Biochemist: The target is bS16, a protein of the bacterial small ribosomal subunit: MTVRIRLRKTGAKKRPMYRIVVADSRAPRDGNKIDVLGFFNPIVNPPEIKLDTIKFDEWVKKGAQPTPTVKALLKQVKKSEKEATEQ

The starting design is a 93-residue minibinder: GKKLYHVIFIVADEKEKDRIRKILKKELKRYGFDLSKVDFNPRIKKFGDLSIFNYRLSDSVSEKEYDIISDILEDIDEKYDLPYGFAELNENQ

Co-folded model of the target and the binder:
């Protein structure tokens, strides 16, 4: 069974929110999530992201496969943390 | 004045722009959706290595058509791993 870390649209159709979730790749698309690691709101300026990187790393160590989009979001979170420290 | 635009957004690498447009047109057409109701010239917002592609929807899109688009986008996300959503944006967003 492949476990993936992916963006999943959540809430009402007209409310722009993504959760970053851990899900079985064979699960139905609407609600069999294993864990929630954060959220991503792409419509605000700048886009808003919150990600529990400790949980993320733990799931990856267990074999979870992040999508390319989630990998890019993680990179952005870590970059923002470094910029805040260097400023 | 204070007009809100309904958009569908897709999150991907900016170099995917042409591929996303082709996929979106293909799948909407396959379900018989009226392509004139979507502006396929997206507004693009950068976020690190990703871009958010905002495709404006015509004000004439009904709730039923909105549900159809939602199902199509869900299938696109499952098939191509293209995260999507809906938003209401003003001119400055």
């Amino acid at each position: 069974m492949t476990v993936r870390i992916r963006l999943r649209k959540t809430g009402a159709k007209k409310r722009p929110m993504y959760r970053i979730v851990v899900a079985d790749s064979r699960a139905p698309r609407d609600g069999n999530k294993i864990d929630v690691l954060g959220f991503f709101n792409p419509i605000v300026n700048p886009p808003e992201i919150k990600l529990d990187t400790i949980k993320f790393d733990e799931w990856v160590k267990k074999g979870a496969q992040p999508t390319p989009t989630v990998k890019a979001l993680l990179k952005q979170v870590k970059k923002s943390e470094k910029e805040a420290t260097e400023q | 004045g204070k007009k809100l635009y309904h958009v569908i957004f897709i999150v991907a690498d900016e170099k995917e722009k042409d591929r996303i447009r082709k996929i979106l047109k293909k799948e909407l057409k396959r379900y018989g959706f009226d392509l004139s109701k979507v502006d396929f010239n997206p507004r693009i917002k950068k976020f690190g290595d990703l871009s958010i592609f905002n495709y404006r929807l015509s004000d004439s899109v009904s709730e039923k058509e909105y549900d159809i688009i939602s199902d199509i986008l869900e299938d696109i996300d499952e098939k191509y791993d293209l995260p999507y959503g809906f938003a209401e944006l003003n001119e400055n967003q």

How does it sit?

Structural biologist: Every structure and outcome here is computed, not measured. The binder's strands meet a largely hydrophobic surface, with its Phe47 against target Phe40, Pro47, Ile49, Leu73 and Gln76. Binder Lys45 hydrogen-bonds to the backbone of a target loop, while acidic residues along the binder's second helix pair with target lysines and arginines.

Biochemist: The first step is D67A. True or false: it is predicted to bind less tightly than the start.

Structural biologist: False; predicted binding is roughly equal. Binder Asp67, on the second helix, gives up its salt bridge to target Lys13, and neighboring contacts with target Lys14 go too. New hydrogen bonds from binder Asp81 to target Thr69 may compensate. The start remains our working design.

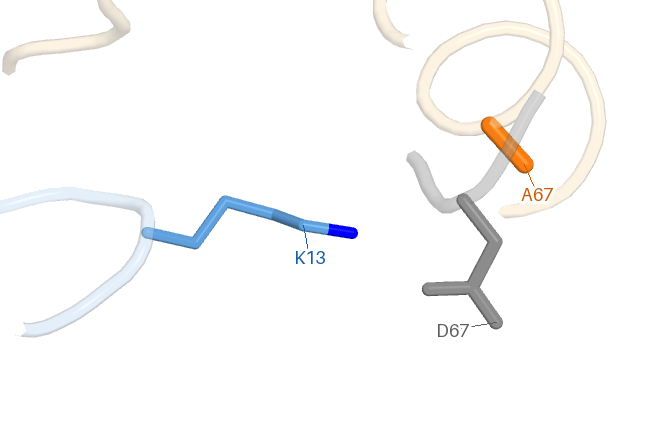
D67A beside target Lys13, with the old side chain gray, the new one orange and the target's residues blue. Dashes in these pictures mark polar contacts in a single prediction; the text follows the consensus of the predictions, so the two can differ.

Biochemist: Is the L89M variant predicted to be the better binder?

Structural biologist: No, it is predicted to be comparable, and isn't kept. Binder Leu89, on the fourth strand, rests against target Ile43, whereas the more flexible methionine finds no lasting partner. That contact seems to contribute little.

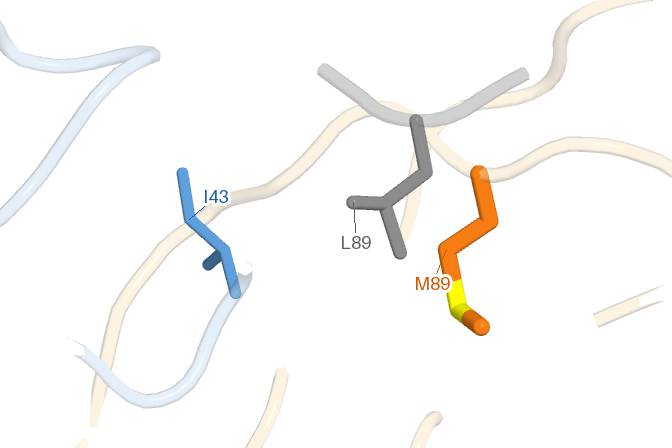
L89M with target Ile43.

Biochemist: Do K45Y and D81H together give better predicted affinity?

Structural biologist: No, poorer predicted affinity. Binder Lys45, on the second strand, hydrogen-bonds to the backbone of target Pro42, Ile43 and Val44. Binder Asp81, in a loop, pairs with target Arg4 and touches target Thr67. Losing these charged groups may hurt, but the variant can't be placed reliably, and neither mutation can be blamed alone.

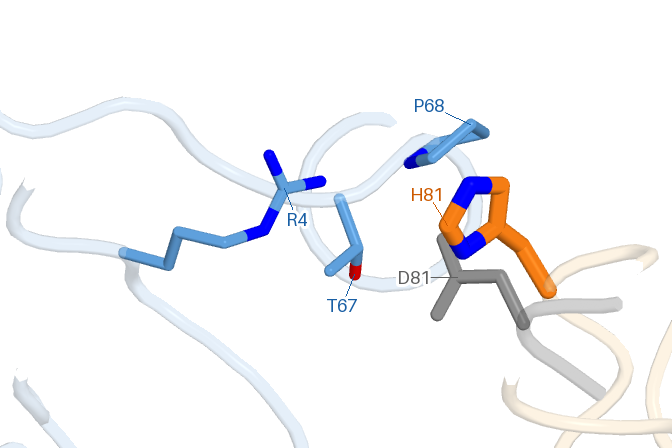
D81H with target Arg4, Thr67 and Pro68.

Biochemist: Next come F9Q and V11L. True or false: the pair weakens predicted binding.

Structural biologist: False; predicted binding is far tighter, and this becomes the working design. Both sit on the first strand. Binder Phe9 lies against target Tyr18, Pro42 and Ile43, while glutamine both touches and hydrogen-bonds to that tyrosine. Binder Val11 meets only target Phe40, and the longer leucine reaches Tyr18 as well. A polar partner and a hydrophobic one plausibly suit tyrosine's hydroxyl and ring, though this step can't divide the credit.

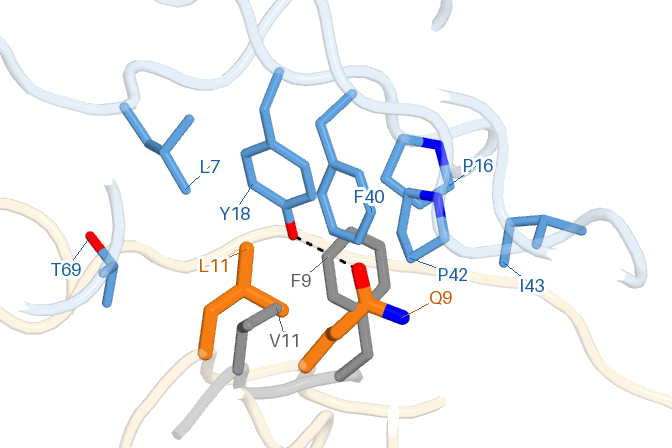
F9Q and V11L with target residues including Tyr18, Phe40, Pro42 and Ile43.

Biochemist: Is K45T predicted to improve on that?

Structural biologist: No, it is predicted to be far worse. Binder Lys45 here hydrogen-bonds to target Asn45 and the backbone of target Pro42 and Val44, and lies along target Pro47. Threonine holds none of these contacts, probably because it is too short to reach the loop.

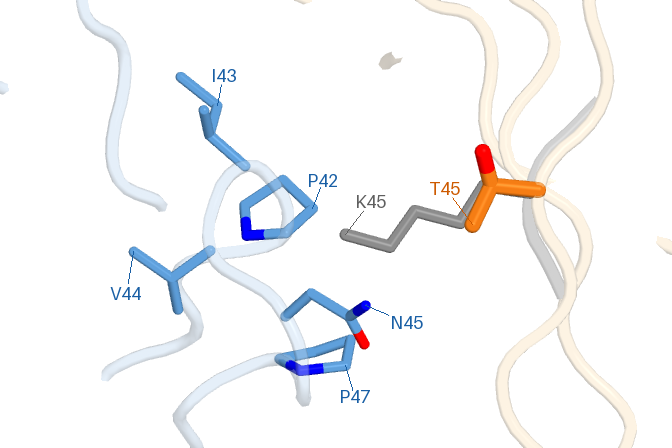
K45T with target Pro42, Ile43, Val44, Asn45 and Pro47.

Biochemist: Does L11W give better modelled affinity than the working design has?

Structural biologist: No, modelled affinity is far poorer. Binder Leu11 fits against target Tyr18 and Phe40, and tryptophan may be too bulky for that space. With no dependable placement for the variant, that remains a guess.

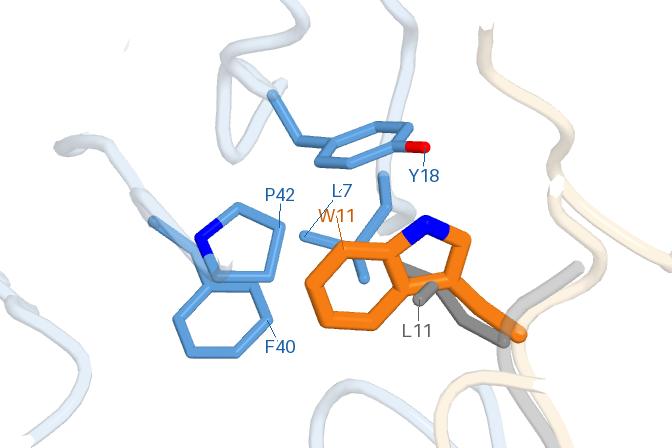
L11W laid onto the earlier design's pose, with target Leu7, Tyr18, Phe40 and Pro42.

Biochemist: True or false: L11M is expected to bind less tightly.

Structural biologist: True, the expected loss is large. Methionine keeps leucine's contacts with target Tyr18 and Phe40 and adds target Leu7, while binder Gln9 loses its packing against that tyrosine. The contacts don't readily explain so big a drop; perhaps leucine's branched shape matters.

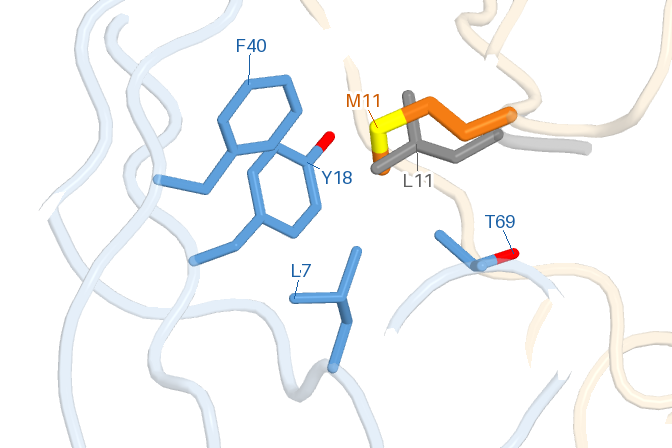
L11M with target Leu7, Tyr18, Phe40 and Thr69.

Biochemist: Is the D13L variant predicted to be the better binder?

Structural biologist: Yes, predicted better, so D13L joins F9Q and V11L in the working design. Binder Asp13, in a loop, has no stable partner, whereas leucine settles against target Pro68. Covering that nonpolar ring plausibly outweighs the contacts lost elsewhere, including binder Asp75's salt bridge to target Arg29.

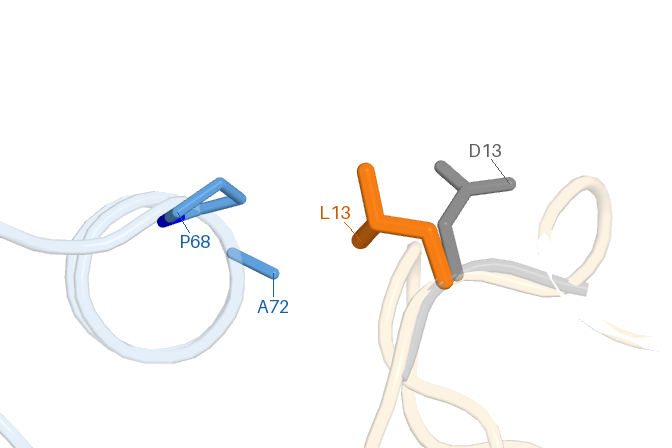
D13L with target Pro68 and Ala72.

Biochemist: Does F86L improve the computed affinity?

Structural biologist: No, computed affinity is about equal, so binder Phe86 stays. On the fourth strand, it leans on target Lys14, while leucine only grazes target Lys14, Arg15 and Pro16. Gains elsewhere, including hydrogen bonds to target Tyr18 and Asn45, may offset the looser fit.

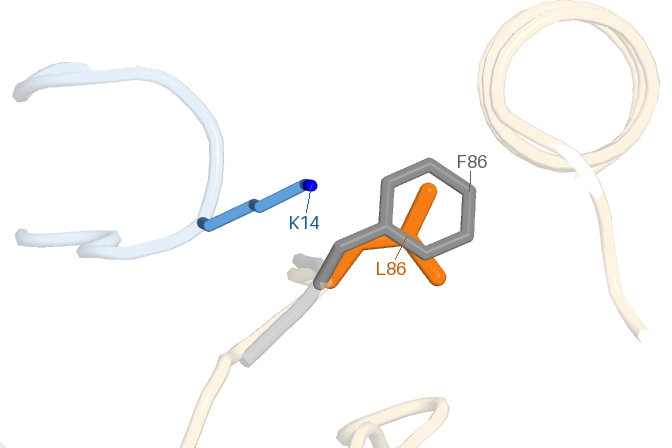
F86L with target Lys14.

Biochemist: True or false: Q9A weakens predicted binding.

Structural biologist: True, predicted binding is far weaker. Alanine can't make binder Gln9's hydrogen bond to target Tyr18 and has no lasting contact of its own. Binder Lys45 also loses much of its hold on the target loop, so glutamine may help seat the neighboring interface.

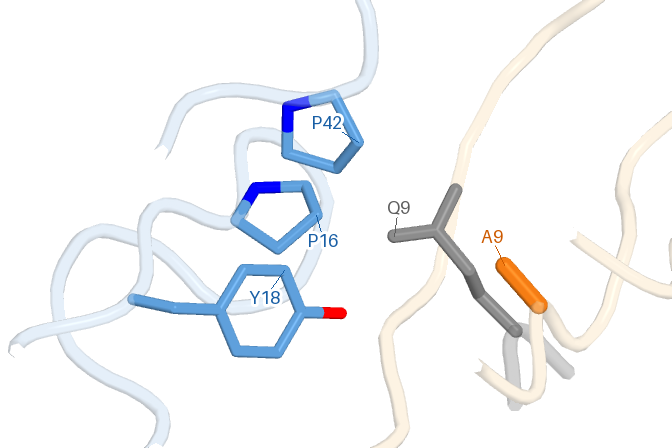
Q9A with target Pro16, Tyr18 and Pro42.

Biochemist: Is D49E predicted to make a better binder?

Structural biologist: No, the prediction is comparable, and it isn't carried forward. Binder Asp49, in a loop, forms a salt bridge with target Lys75. Glutamate preserves the bridge and adds packing against the same lysine, with no evident benefit from its extra length.

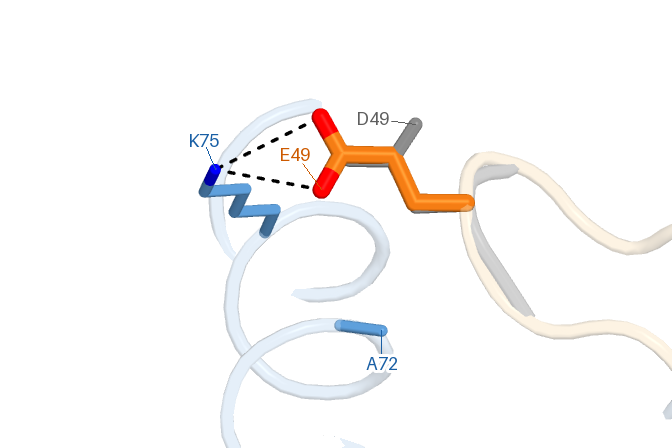
D49E with target Ala72 and Lys75.

Biochemist: Does L11F combined with K45L give better predicted affinity?

Structural biologist: No, far poorer predicted affinity. Binder Phe11 keeps target Tyr18 and Phe40, adding target Pro42 and a backbone hydrogen bond to target Thr69. But binder Leu45 loses all the lysine's loop contacts, and binder Leu13 leaves target Pro68. As with K45T, losing lysine could explain the drop, so phenylalanine's own effect is unclear.

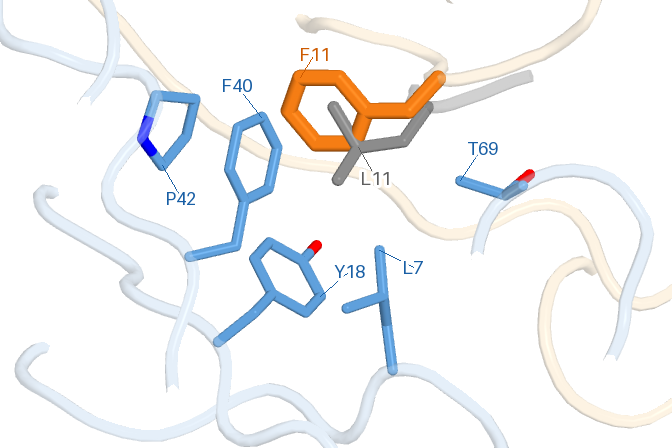
L11F with target Leu7, Tyr18, Phe40, Pro42 and Thr69.

Biochemist: True or false: G48N is modelled to bind less tightly.

Structural biologist: True, modelled binding is weaker. Binder Gly48, in a loop, only brushes target Gln76, and asparagine hydrogen-bonds to it. However, binder Lys45 loses its bond to target Asn45, and binder Asp81 its salt bridge to target Arg6. The binder's loop may need a conformation that glycine adopts more easily.

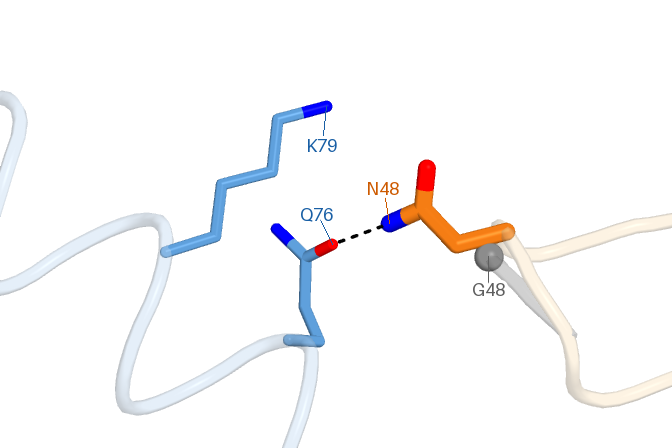
G48N with target Gln76 and Lys79.

Biochemist: Is the D77Q variant predicted to bind better?

Structural biologist: No, it is predicted to be comparable, so the aspartate stays. On the second helix, binder Asp77 forms salt bridges with target Arg6 and Arg8, whereas neutral glutamine simply rests against the latter. Those bridges may yield little once the cost of shedding water is paid.

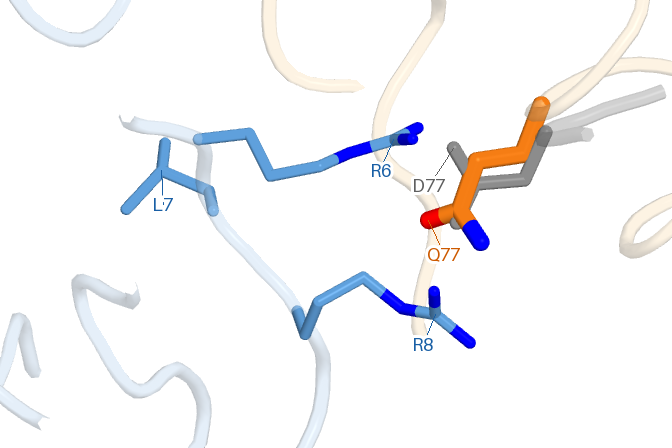
D77Q with target Arg6, Leu7 and Arg8.

Biochemist: Does Q9Y raise the expected affinity?

Structural biologist: No, expected affinity falls sharply. Tyrosine trades binder Gln9's hydrogen bond for packing against target Tyr18, Pro42 and Ile43, like the starting phenylalanine. Binder Leu13 loses target Pro68, and salt bridges to target Arg8 disappear, suggesting that a ring here shifts how the binder sits.

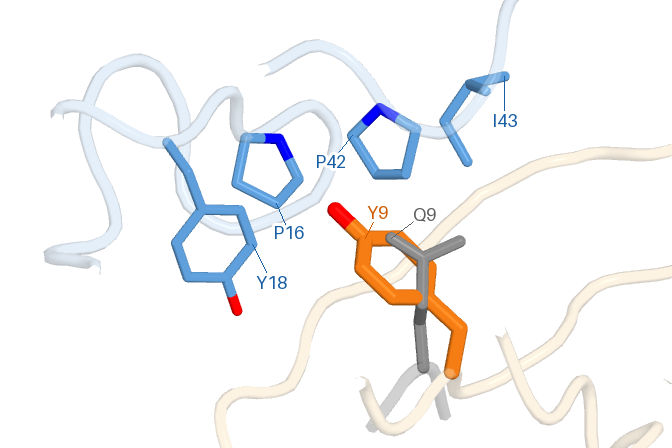
Q9Y with target Pro16, Tyr18, Pro42 and Ile43.

Biochemist: True or false: D49G with L50V loosens predicted binding.

Structural biologist: True, predicted binding is weaker. Glycine gives up binder Asp49's salt bridge to target Lys75 and scarcely reaches target Ala72. On the third strand, shortening binder Leu50 to valine preserves contact with target Thr69 and Leu73 but loses target Phe40. Either loss, or both, could be responsible.

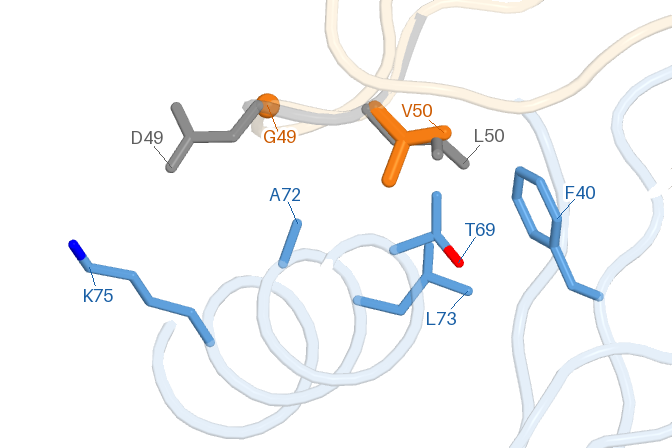
D49G and L50V with target Phe40, Thr69, Ala72, Leu73 and Lys75.

Biochemist: Is the variant with A12N and P83Q predicted to be better?

Structural biologist: No, predicted worse. Binder position 12, on the first strand, skims target Thr69 before and after, and binder position 83, in a loop, stays against target Leu7. Elsewhere, salt bridges to target Arg4 and Arg8 vanish as other contacts form. The contacts give no clear explanation, and neither mutation is isolated.

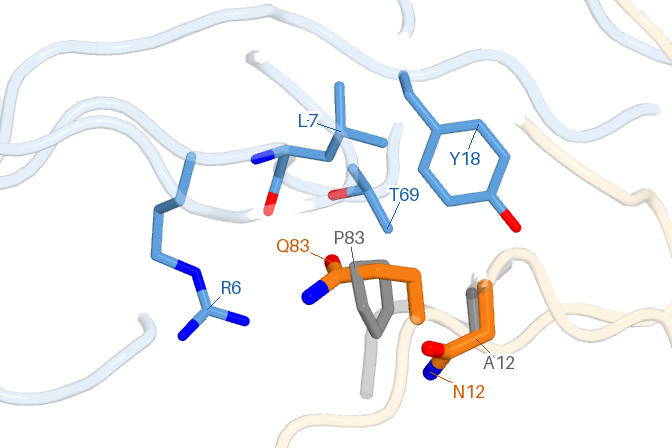
A12N and P83Q with target Arg6, Leu7, Tyr18 and Thr69.

Biochemist: Does Y66Q give better computed affinity?

Structural biologist: No, computed affinity is about equal, and the working design stands. Binder Tyr66, on the second helix, lies against target Lys14, which glutamine hardly reaches. Binder Gln9 also exchanges its hydrogen bond to target Tyr18 for contact with target Pro42, so that bond alone probably doesn't explain its value.

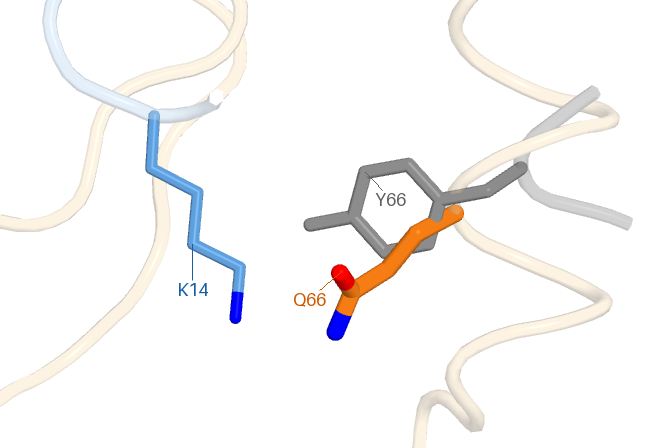
Y66Q with target Lys14.

Biochemist: True or false: Y84A is predicted to bind less tightly than the working design.

Structural biologist: False; it is predicted to bind more tightly, and is kept. Binder Tyr84, on the fourth strand, rests on target Lys9, while alanine only grazes target Lys9 and Tyr18. Binder Pro83 now meets target Tyr18, binder Gln9 meets target Pro42, and binder Tyr66 meets target Lys13. Some polar contacts go, including binder Gln9's hydrogen bond. Removing the ring may let the surrounding surfaces fit more closely.

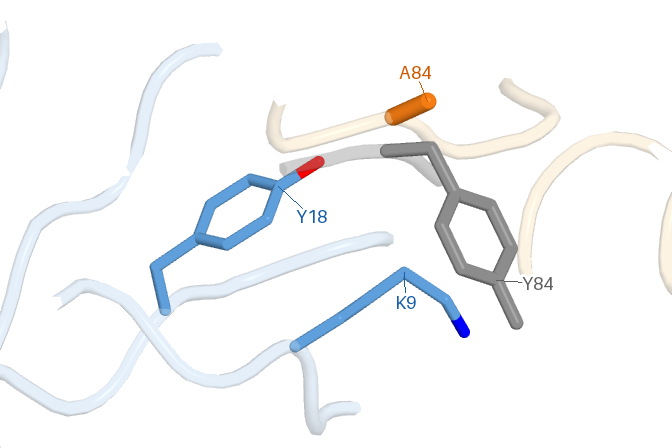
Y84A with target Lys9 and Tyr18.

Biochemist: Which design comes out best overall?

Structural biologist: The one carrying F9Q, V11L, D13L and Y84A. It is predicted to bind far better than the start, with a confidently modelled interface: GKKLYHVIQILALEKEKDRIRKILKKELKRYGFDLSKVDFNPRIKKFGDLSIFNYRLSDSVSEKEYDIISDILEDIDEKYDLPAGFAELNENQ

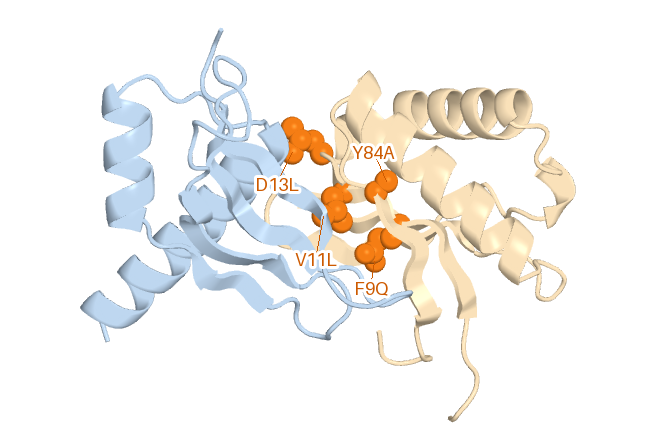
The whole final complex, with the target pale blue, the binder pale orange and the side chains changed by F9Q, V11L, D13L and Y84A as orange spheres.

Biochemist: So what does this target want from a binder?

Structural biologist: The predictions favor a close fit around target Tyr18, Phe40 and Pro42. That means glutamine at binder position 9, avoiding alanine or tyrosine, and leucine at 11, avoiding methionine or tryptophan. They also favor a long hydrogen-bond donor, lysine, at binder position 45 for the target's loop backbone, leucine at 13 to cover target Pro68, a small residue at 84 and glycine at 48.

Binder Phe47 sits in the hydrophobic patch, though no mutation tests it. Binder Leu50, Asp81, Pro83 and an acid at 49 seem worth preserving, but that evidence comes from paired mutations. Binder positions 66, 67, 77, 86 and 89 each tolerate the substitution tried. Avoid adding bulk or hydrogen bonds merely to gain contacts: the predictions favor side chains that fit while leaving the central interface in place.